The target is a type II toxin-antitoxin system RelE/ParE family toxin from bacteria.

Target sequence: MRRPTEWTNEFYLEDDGTSPVEEFLGSLDLKTRARFCWSMEQLRLRNVQAQEPLVRHLEGELWELREESRTNIYRIIYFFFTGRRIVFLHGFQKKPKRRRARSLKLPDDGI

Starting nanobody binder, numbered sequentially along the chain: QVQLQESGGGLVQPGGSLRLSCAASGRILRSDAMSWFRQAPGKEREFVATAFGLGGLRFYADSVQGRFTVSRDNAKNTVYLQMNSLKPEDTAVYYCAIIRADERGILYDYWGQGTQVTVSS

The predicted pose of the binder on its target:
Amino acid sequence: MRRPTEWTNEFYLEDDGTSPVEEFLGSLDLKTRARFCWSMEQLRLRNVQAQEPLVRHLEGELWELREESRTNIYRIIYFFFTGRRIVFLHGFQKKPKRRRARSLKLPDDGI
Amino acid sequence: QVQLQESGGGLVQPGGSLRLSCAASGRILRSDAMSWFRQAPGKEREFVATAFGLGGLRFYADSVQGRFTVSRDNAKNTVYLQMNSLKPEDTAVYYCAIIRADERGILYDYWGQGTQVTVSS
Repeated sequence: MRRPTEWTNEFYLEDDGTSPVEEFLGSLDLKTRARFCWSMEQLRLRNVQAQEPLVRHLEGELWELREESRTNIYRIIYFFFTGRRIVFLHGFQKKPKRRRARSLKLPDDGI
Repeated sequence: QVQLQESGGGLVQPGGSLRLSCAASGRILRSDAMSWFRQAPGKEREFVATAFGLGGLRFYADSVQGRFTVSRDNAKNTVYLQMNSLKPEDTAVYYCAIIRADERGILYDYWGQGTQVTVSS
């Protein structure tokens, strides 16, 4: 049996034709971009069946694709659209997870 | 494993054009990040352009934005770099690279041997 259609990855375009996700990816180093390229393909293959740790549901129709480098945590927000389309909206960098090491700062003496 | 071979380099006058090709020995995957780098004598290798297979996204270094166009032809397992309005500072060895994830998501990079581009009067 042959499937007539596949899921596709699409990038939201603003009125001026720019893509927030393209700009975000362009701000990353080459290896982090490559990780997102792989992750987006995994999401395309798994589609609505994708689950943690690759993706996480946020609210309503919104999901986040999760990636990281050695020191930074990154997210790209997306949703599923009609016609088997995955639409990526925007991305951002999160701060690394806080650890007890922060206690050395603080106020340093604060704990 | 993939082997990469660049071609299309040469000597060109300022303002001229060249088209570089990078042939892959195996299948180019949809998830591959296909990139061009360059290295001038005495300088570090620098990023030039990358073509994602997904969504048709392309990224360029500021120094080449608007002058260079990267493209890929998956049916031919080939990546191209169209270089227009060439300047003497574009003189370098140009390398093709693929960054690929394995089944576990671990990244590997594969490099070609490079092709010389010289922009001189």

All structures and binding outcomes here come from computational prediction, not measurement.

What happens when the binder's CDR2 takes L57T and F59L?

Prediction: The predicted effect is strongly negative. In the starting design, L57 rests against target F11 and E22, and F59 covers target E22, L25, G26 and R33. The mutant cannot be placed reliably. Both side chains shrink, which may weaken this patch, but their effects cannot be separated.

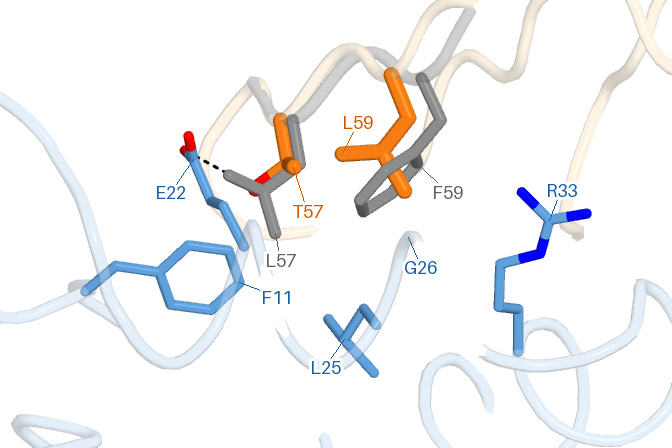
L57T and F59L beside target F11, E22, L25, G26 and R33, with old side chains gray, new ones orange and target residues blue. The close-ups each come from a single predicted structure, whose polar contacts are dashed; the text follows the consensus of the predictions, so the two can differ.

How does the starting design respond to L54W in CDR2 with D102T in CDR3?

Prediction: The pair is predicted to be neutral and is not kept. L54 touches target C37, M40 and E41, while tryptophan trades E41 for N9 and F11. Position 102 only grazes target W38 either way. With contacts elsewhere both gained and lost, the changes may simply balance.

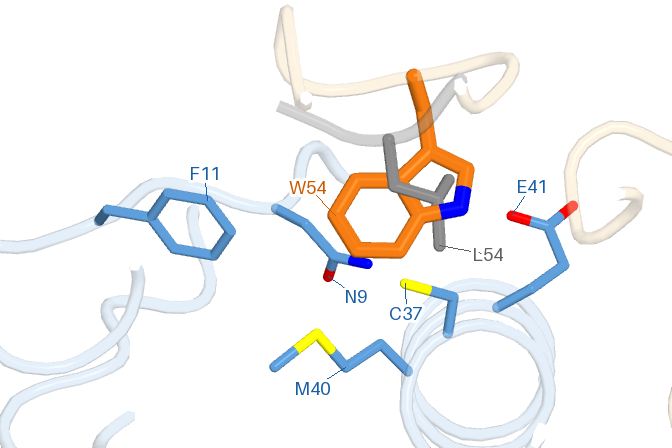
L54W with target N9, F11, C37, M40 and E41.

What does L107G in CDR3 do?

Prediction: It is predicted to be highly deleterious. L107 lies against K31, A34 and R35 on a target helix, and the mutant has no dependable binding mode. Glycine removes the side chain and loosens the backbone, and either could unsettle the loop.

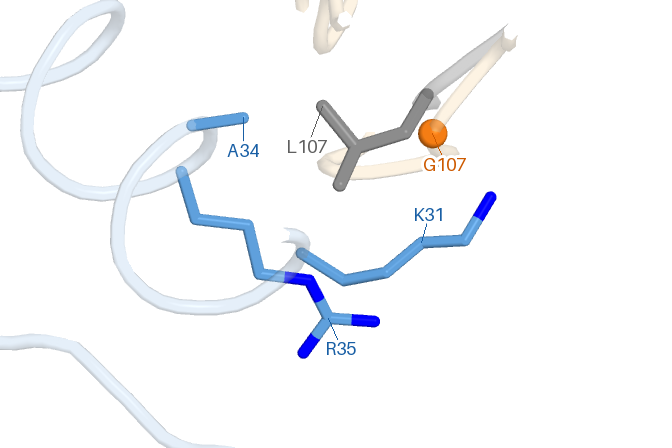
L107G with target K31, A34 and R35.

What follows from R30K and D32S in CDR1?

Prediction: The predicted effect is negative and large. R30 forms a salt bridge with target E6 and touches E41 and the like-charged R44, while D32 only brushes target C37. The mutant's position is uncertain. Lysine keeps the charge, so arginine's shape or a structural role for D32 could be involved.

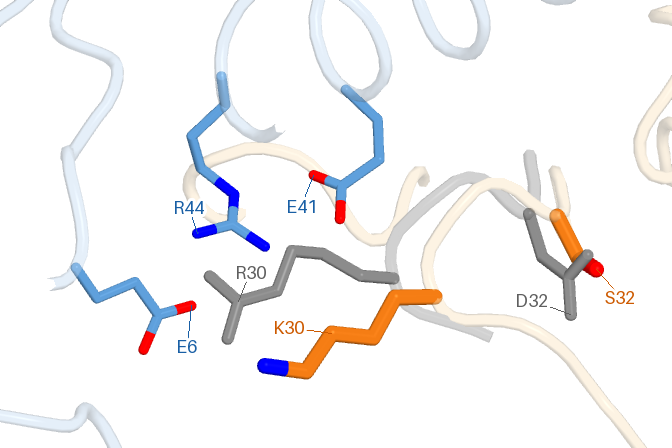
R30K and D32S with target E6, E41 and R44.

How do T50F and F59K fare together in CDR2?

Prediction: They are predicted to be very deleterious. T50 sits at the margin of target L30 and R33, and F59 spreads over target E22, L25, G26 and R33. No reliable complex emerges. A ring at 50 may crowd the interface, or lysine at 59 may suit L25 and R33 poorly.

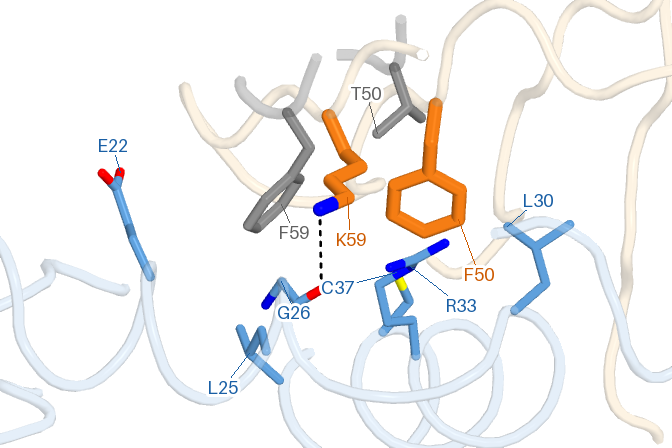
T50F and F59K with target E22, L25, G26, L30, R33 and C37.

What is the effect of F52P in CDR2?

Prediction: The predicted effect is sharply negative. The F52 ring lies against target R33 and C37, and the mutant finds no settled orientation. Proline probably gives up that contact surface and may also distort the loop.

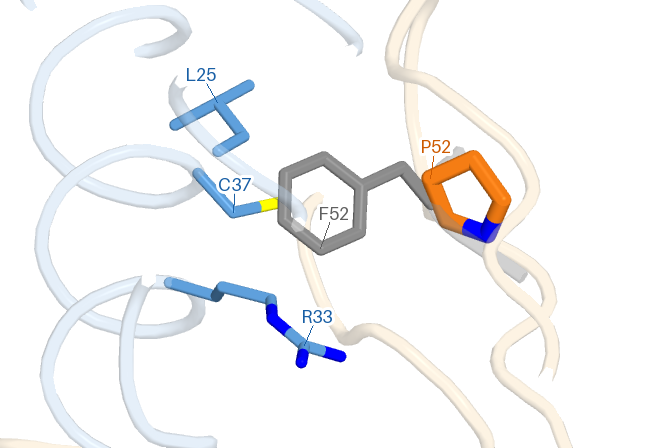
F52P, overlaid on the earlier design's pose, with target L25, R33 and C37.

What if D32G in CDR1 accompanies L57F in CDR2?

Prediction: The combination is predicted to be strongly deleterious. D32 skims target C37 and L57 meets target F11 and E22, but the mutant's contacts cannot be read with confidence. Either a looser CDR1 or a bulky ring at 57 could be responsible.

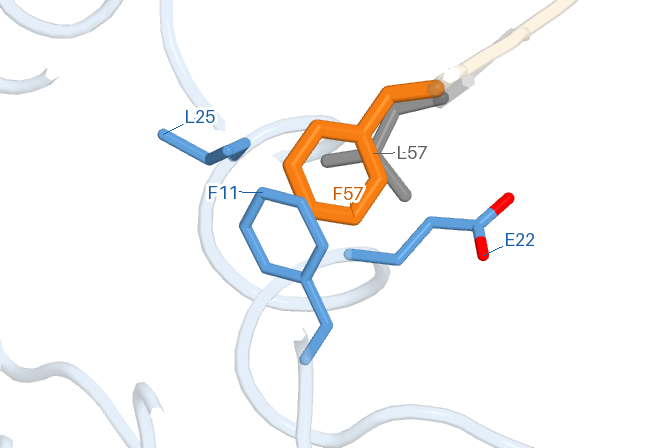
L57F, overlaid on the earlier design's pose, with target F11, E22 and L25.

What does L57I do on its own?

Prediction: Its predicted effect is strongly negative, with no reliable placement. Isoleucine matches leucine in size and hydrophobicity but branches closer to the backbone. This suggests that the fit against target F11 and E22, or the loop's conformation, depends on side-chain shape.

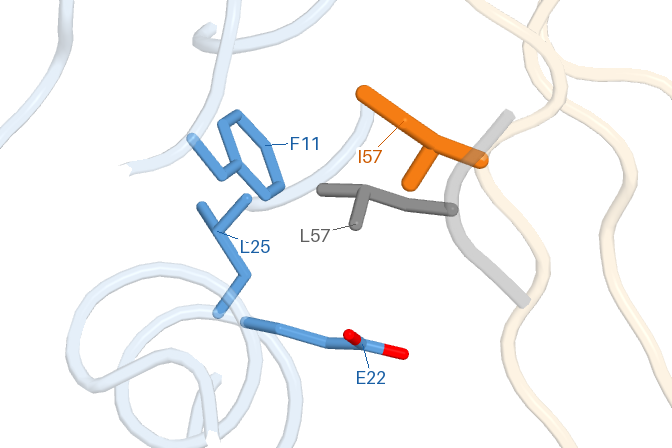
L57I with target F11, E22 and L25.

How does G55F in CDR2 with E103D in CDR3 compare with the starting design?

Prediction: The mutant is predicted to be neutral and is set aside. G55 hardly reaches target F11, whereas phenylalanine contacts the N9, E10 and F11 strand, plus M40 and F88. Position 103 stays at the fringe of target W38. Binder R30 loses its salt bridge to target E6 and binder S31 leaves target E41, which may offset the added surface.

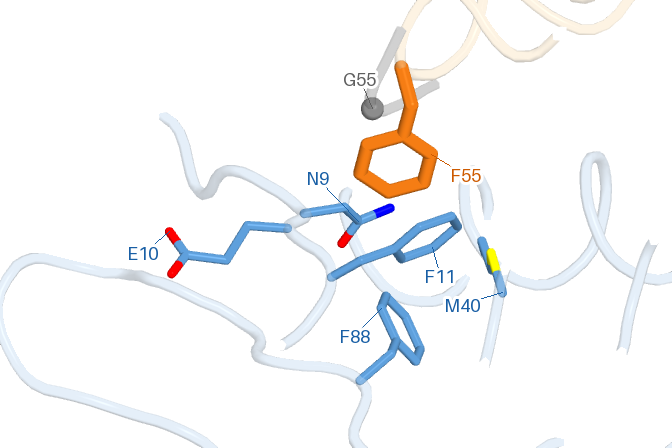
G55F with target N9, E10, F11, M40 and F88.

What comes of R58Q in CDR2 and L107Y in CDR3?

Prediction: The predicted effect is negative. Position 58 remains marginal to target E22. Tyrosine at 107 keeps target K31 and R35 and hydrogen-bonds to the K31 backbone, but gives up A34, as does binder I99. Poorer coverage of that alanine could matter, as could removing a positive charge near E22.

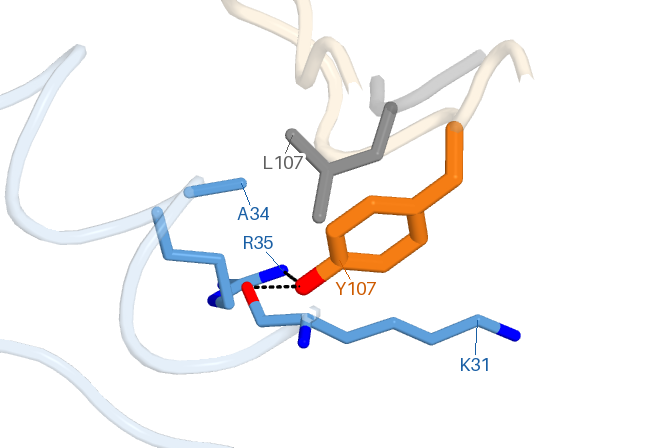
L107Y with target K31, A34 and R35.

How does L57V fare?

Prediction: It is predicted to be deleterious, though less so than L57I, and its placement is again uncertain. Valine also branches next to the backbone, so it probably cannot reproduce leucine's fit against target F11 and E22.

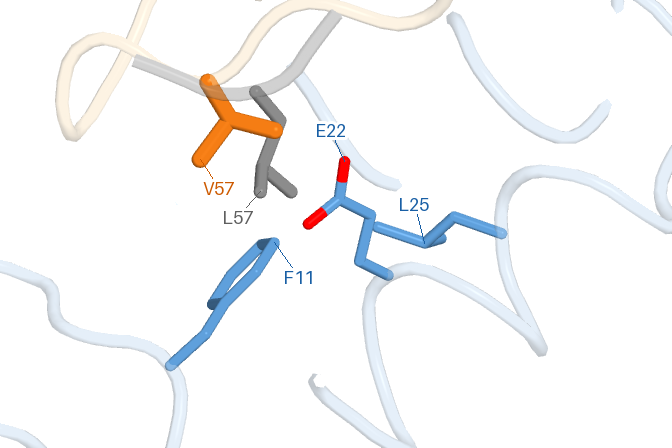
L57V with target F11, E22 and L25.

What happens with L54K in CDR2?

Prediction: The predicted effect is markedly negative, leaving no trustworthy complex. Lysine might in principle pair with target E41, but L54 also covers the nonpolar target residues C37 and M40. Burying a charge there is probably costly.

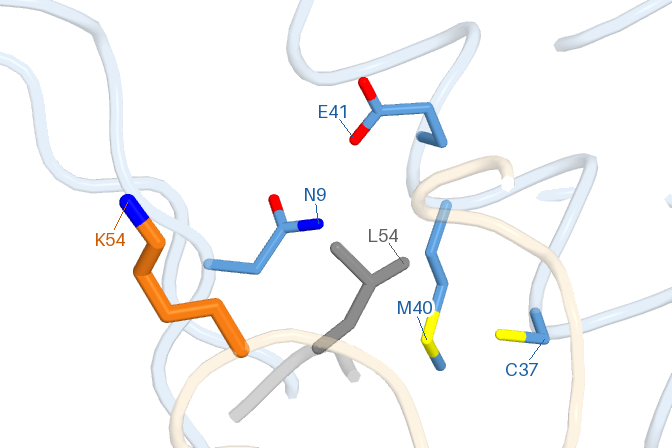
L54K, overlaid on the earlier design's pose, with target N9, C37, M40 and E41.

What do G55L in CDR2 and I106E in CDR3 do together?

Prediction: They are predicted to be beneficial, and this mutant becomes the best design so far. L55 lies along target N9, E10 and F11, which glycine left largely uncovered. E106 comes just within reach of target R35, where isoleucine had no stable contact. Binder F52 also gains target A34, and binder L54 gains N9. Strand coverage and charge complementarity may both help, although the earlier G55F mutant shows that coverage does not guarantee a gain.

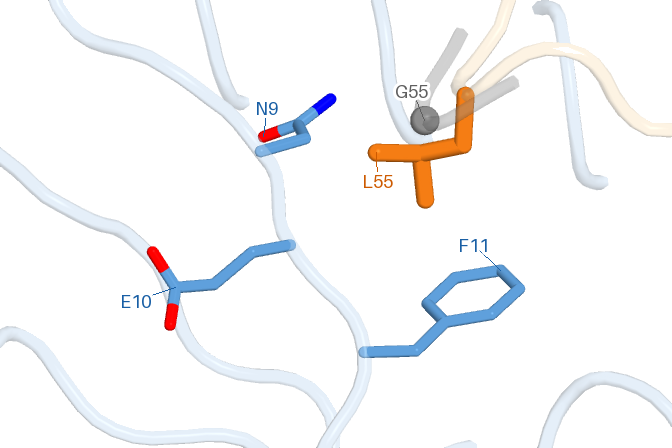
G55L with target N9, E10 and F11.

With G55L and I106E in place, what does L54I do?

Prediction: The predicted effect is positive, so L54I is carried forward. Leucine here touches target N9, C37 and M40, while isoleucine touches C37 and E41, and binder S31 loses E41. The contacts do not explain the gain, though a branched side chain might steady the loop.

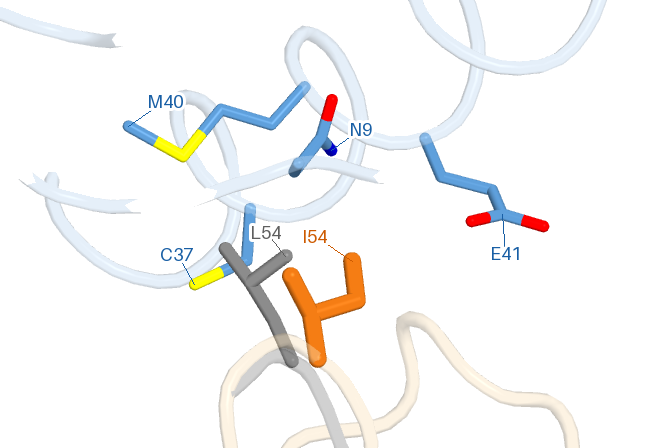
L54I with target N9, C37, M40 and E41.

How does the best design so far respond to G105P in CDR3?

Prediction: The mutation is predicted to be highly deleterious. The G105 backbone hydrogen-bonds to target R35, whereas proline makes no lasting contact. The backbone bond from binder D102 to target W38 also disappears, and binder L107 leaves target K31. Despite some new contacts elsewhere, proline's rigid ring probably forces CDR3 out of a favorable shape.

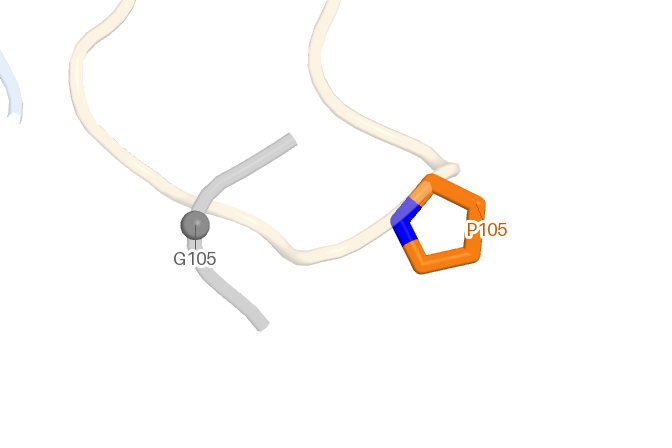
G105P, with the old binder overlaid on the new pose and no target residue close enough to draw.

What results from L57W in CDR2 and A101Y in CDR3?

Prediction: The predicted effect is strongly negative. W57 keeps target F11 and E22 and adds L25, R33 and C37. Y101 extends from target W38 to A34 and R35 and hydrogen-bonds to the K31 backbone. Binder L107, however, loses A34 and R35. The large rings may displace existing packing, so touching more of the target need not help.

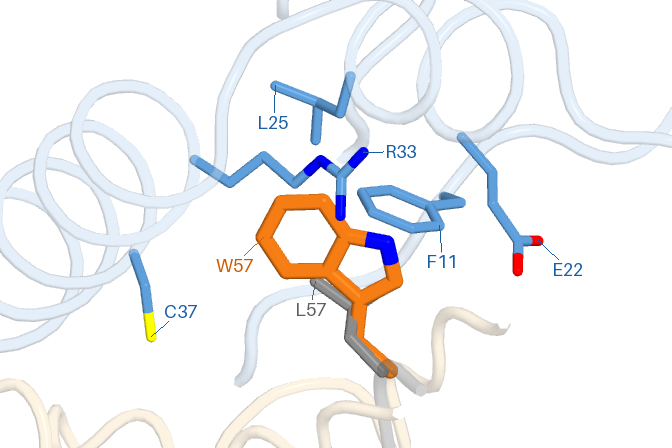
L57W with target F11, E22, L25, R33 and C37.

What about L55R with L57M in CDR2?

Prediction: This mutant is predicted to be very deleterious. R55 retains target N9, E10 and F11, and M57 adds target L25 to F11 and E22, while binder D102 loses its backbone bond to target W38. The local contacts offer little explanation. A charge beside F11 or methionine's flexibility could be unfavorable.

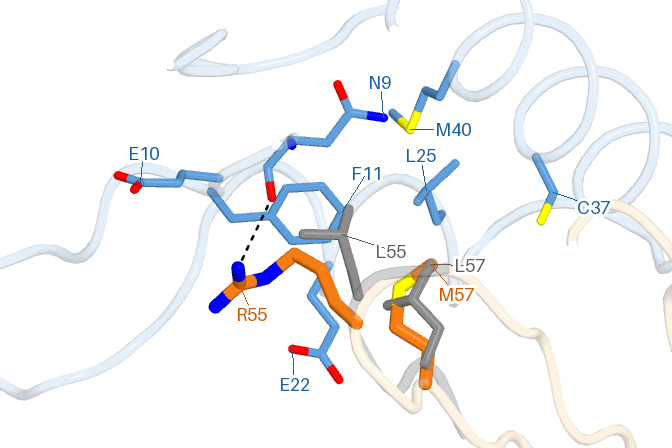
L55R and L57M with target N9, E10, F11, E22, L25, C37 and M40.

What is the outcome of R30D in CDR1 with E103M in CDR3?

Prediction: The pair is predicted to be neutral and is not adopted. In the best design so far, R30 forms a salt bridge with target E41 but sits near the like-charged R44. Aspartate makes no persistent contact, so attraction and repulsion may vanish together. Position 103 still only grazes target W38.

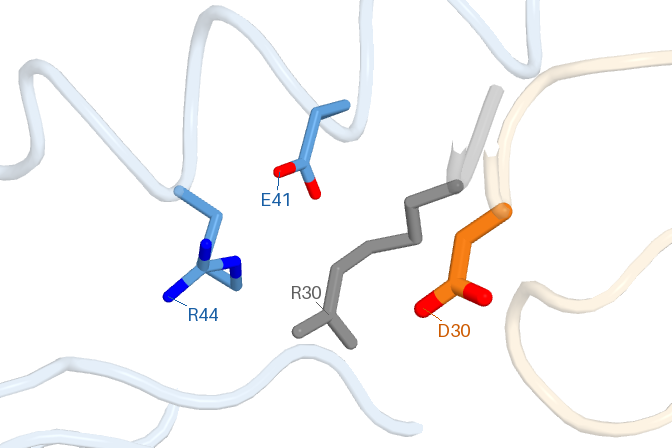
R30D with target E41 and R44.

What do A101V and D109E do in CDR3?

Prediction: The predicted effect is positive, and both are kept. Alanine touches only target W38, while valine also reaches A34 and R35, although binder L107 loses A34. E109, one carbon longer than an aspartate that had no stable contact, forms a salt bridge with target K31. Either the compact packing or the charge pair could supply the gain.

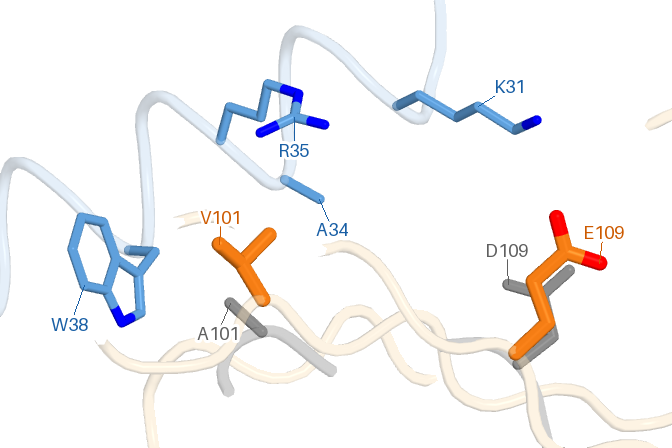
A101V and D109E with target K31, A34, R35 and W38.

This mutant is the best overall, carrying L54I, G55L, A101V, I106E and D109E. It is predicted to be far better than the starting design, with a confidently modelled interface.

Final sequence: QVQLQESGGGLVQPGGSLRLSCAASGRILRSDAMSWFRQAPGKEREFVATAFGILGLRFYADSVQGRFTVSRDNAKNTVYLQMNSLKPEDTAVYYCAIIRVDERGELYEYWGQGTQVTVSS

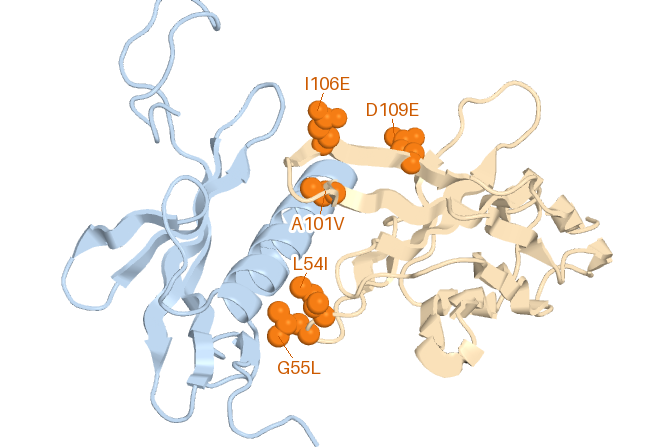
The whole final complex, with the target pale blue, the binder pale orange and side chains that differ from the start as orange spheres.

The predictions favor a binder that covers the target's helical face and neighboring strand with closely fitting hydrophobic side chains. In CDR2, they favor aromatic F52 against target R33, A34 and C37, and aromatic F59 against L25, G26 and R33. Isoleucine suits position 54 over target C37 and M40, leucine suits 55 along N9 to F11, and leucine suits 57 at F11 and E22, where even its close relatives fare worse. Binder F37, F47, T50 and I99 surround target L30.

In CDR3, the predictions favor compact valine at 101 against target A34, R35 and W38, leucine at 107 against K31, and preserved backbone hydrogen bonds from 102 and 105. Glutamates at 106 and 109 complement target R35 and K31, though each was tested only alongside another mutation. Binder position 103 and the R30 salt bridge appear less important.

The predictions disfavor proline at binder positions 52 and 105, glycine at 107, lysine at 54, and isoleucine or valine at 57. Mutants with positive charges at 55 or 59, or large rings at 50, 57, 101 or 107, also fare worse, although an accompanying mutation may share the blame in each case.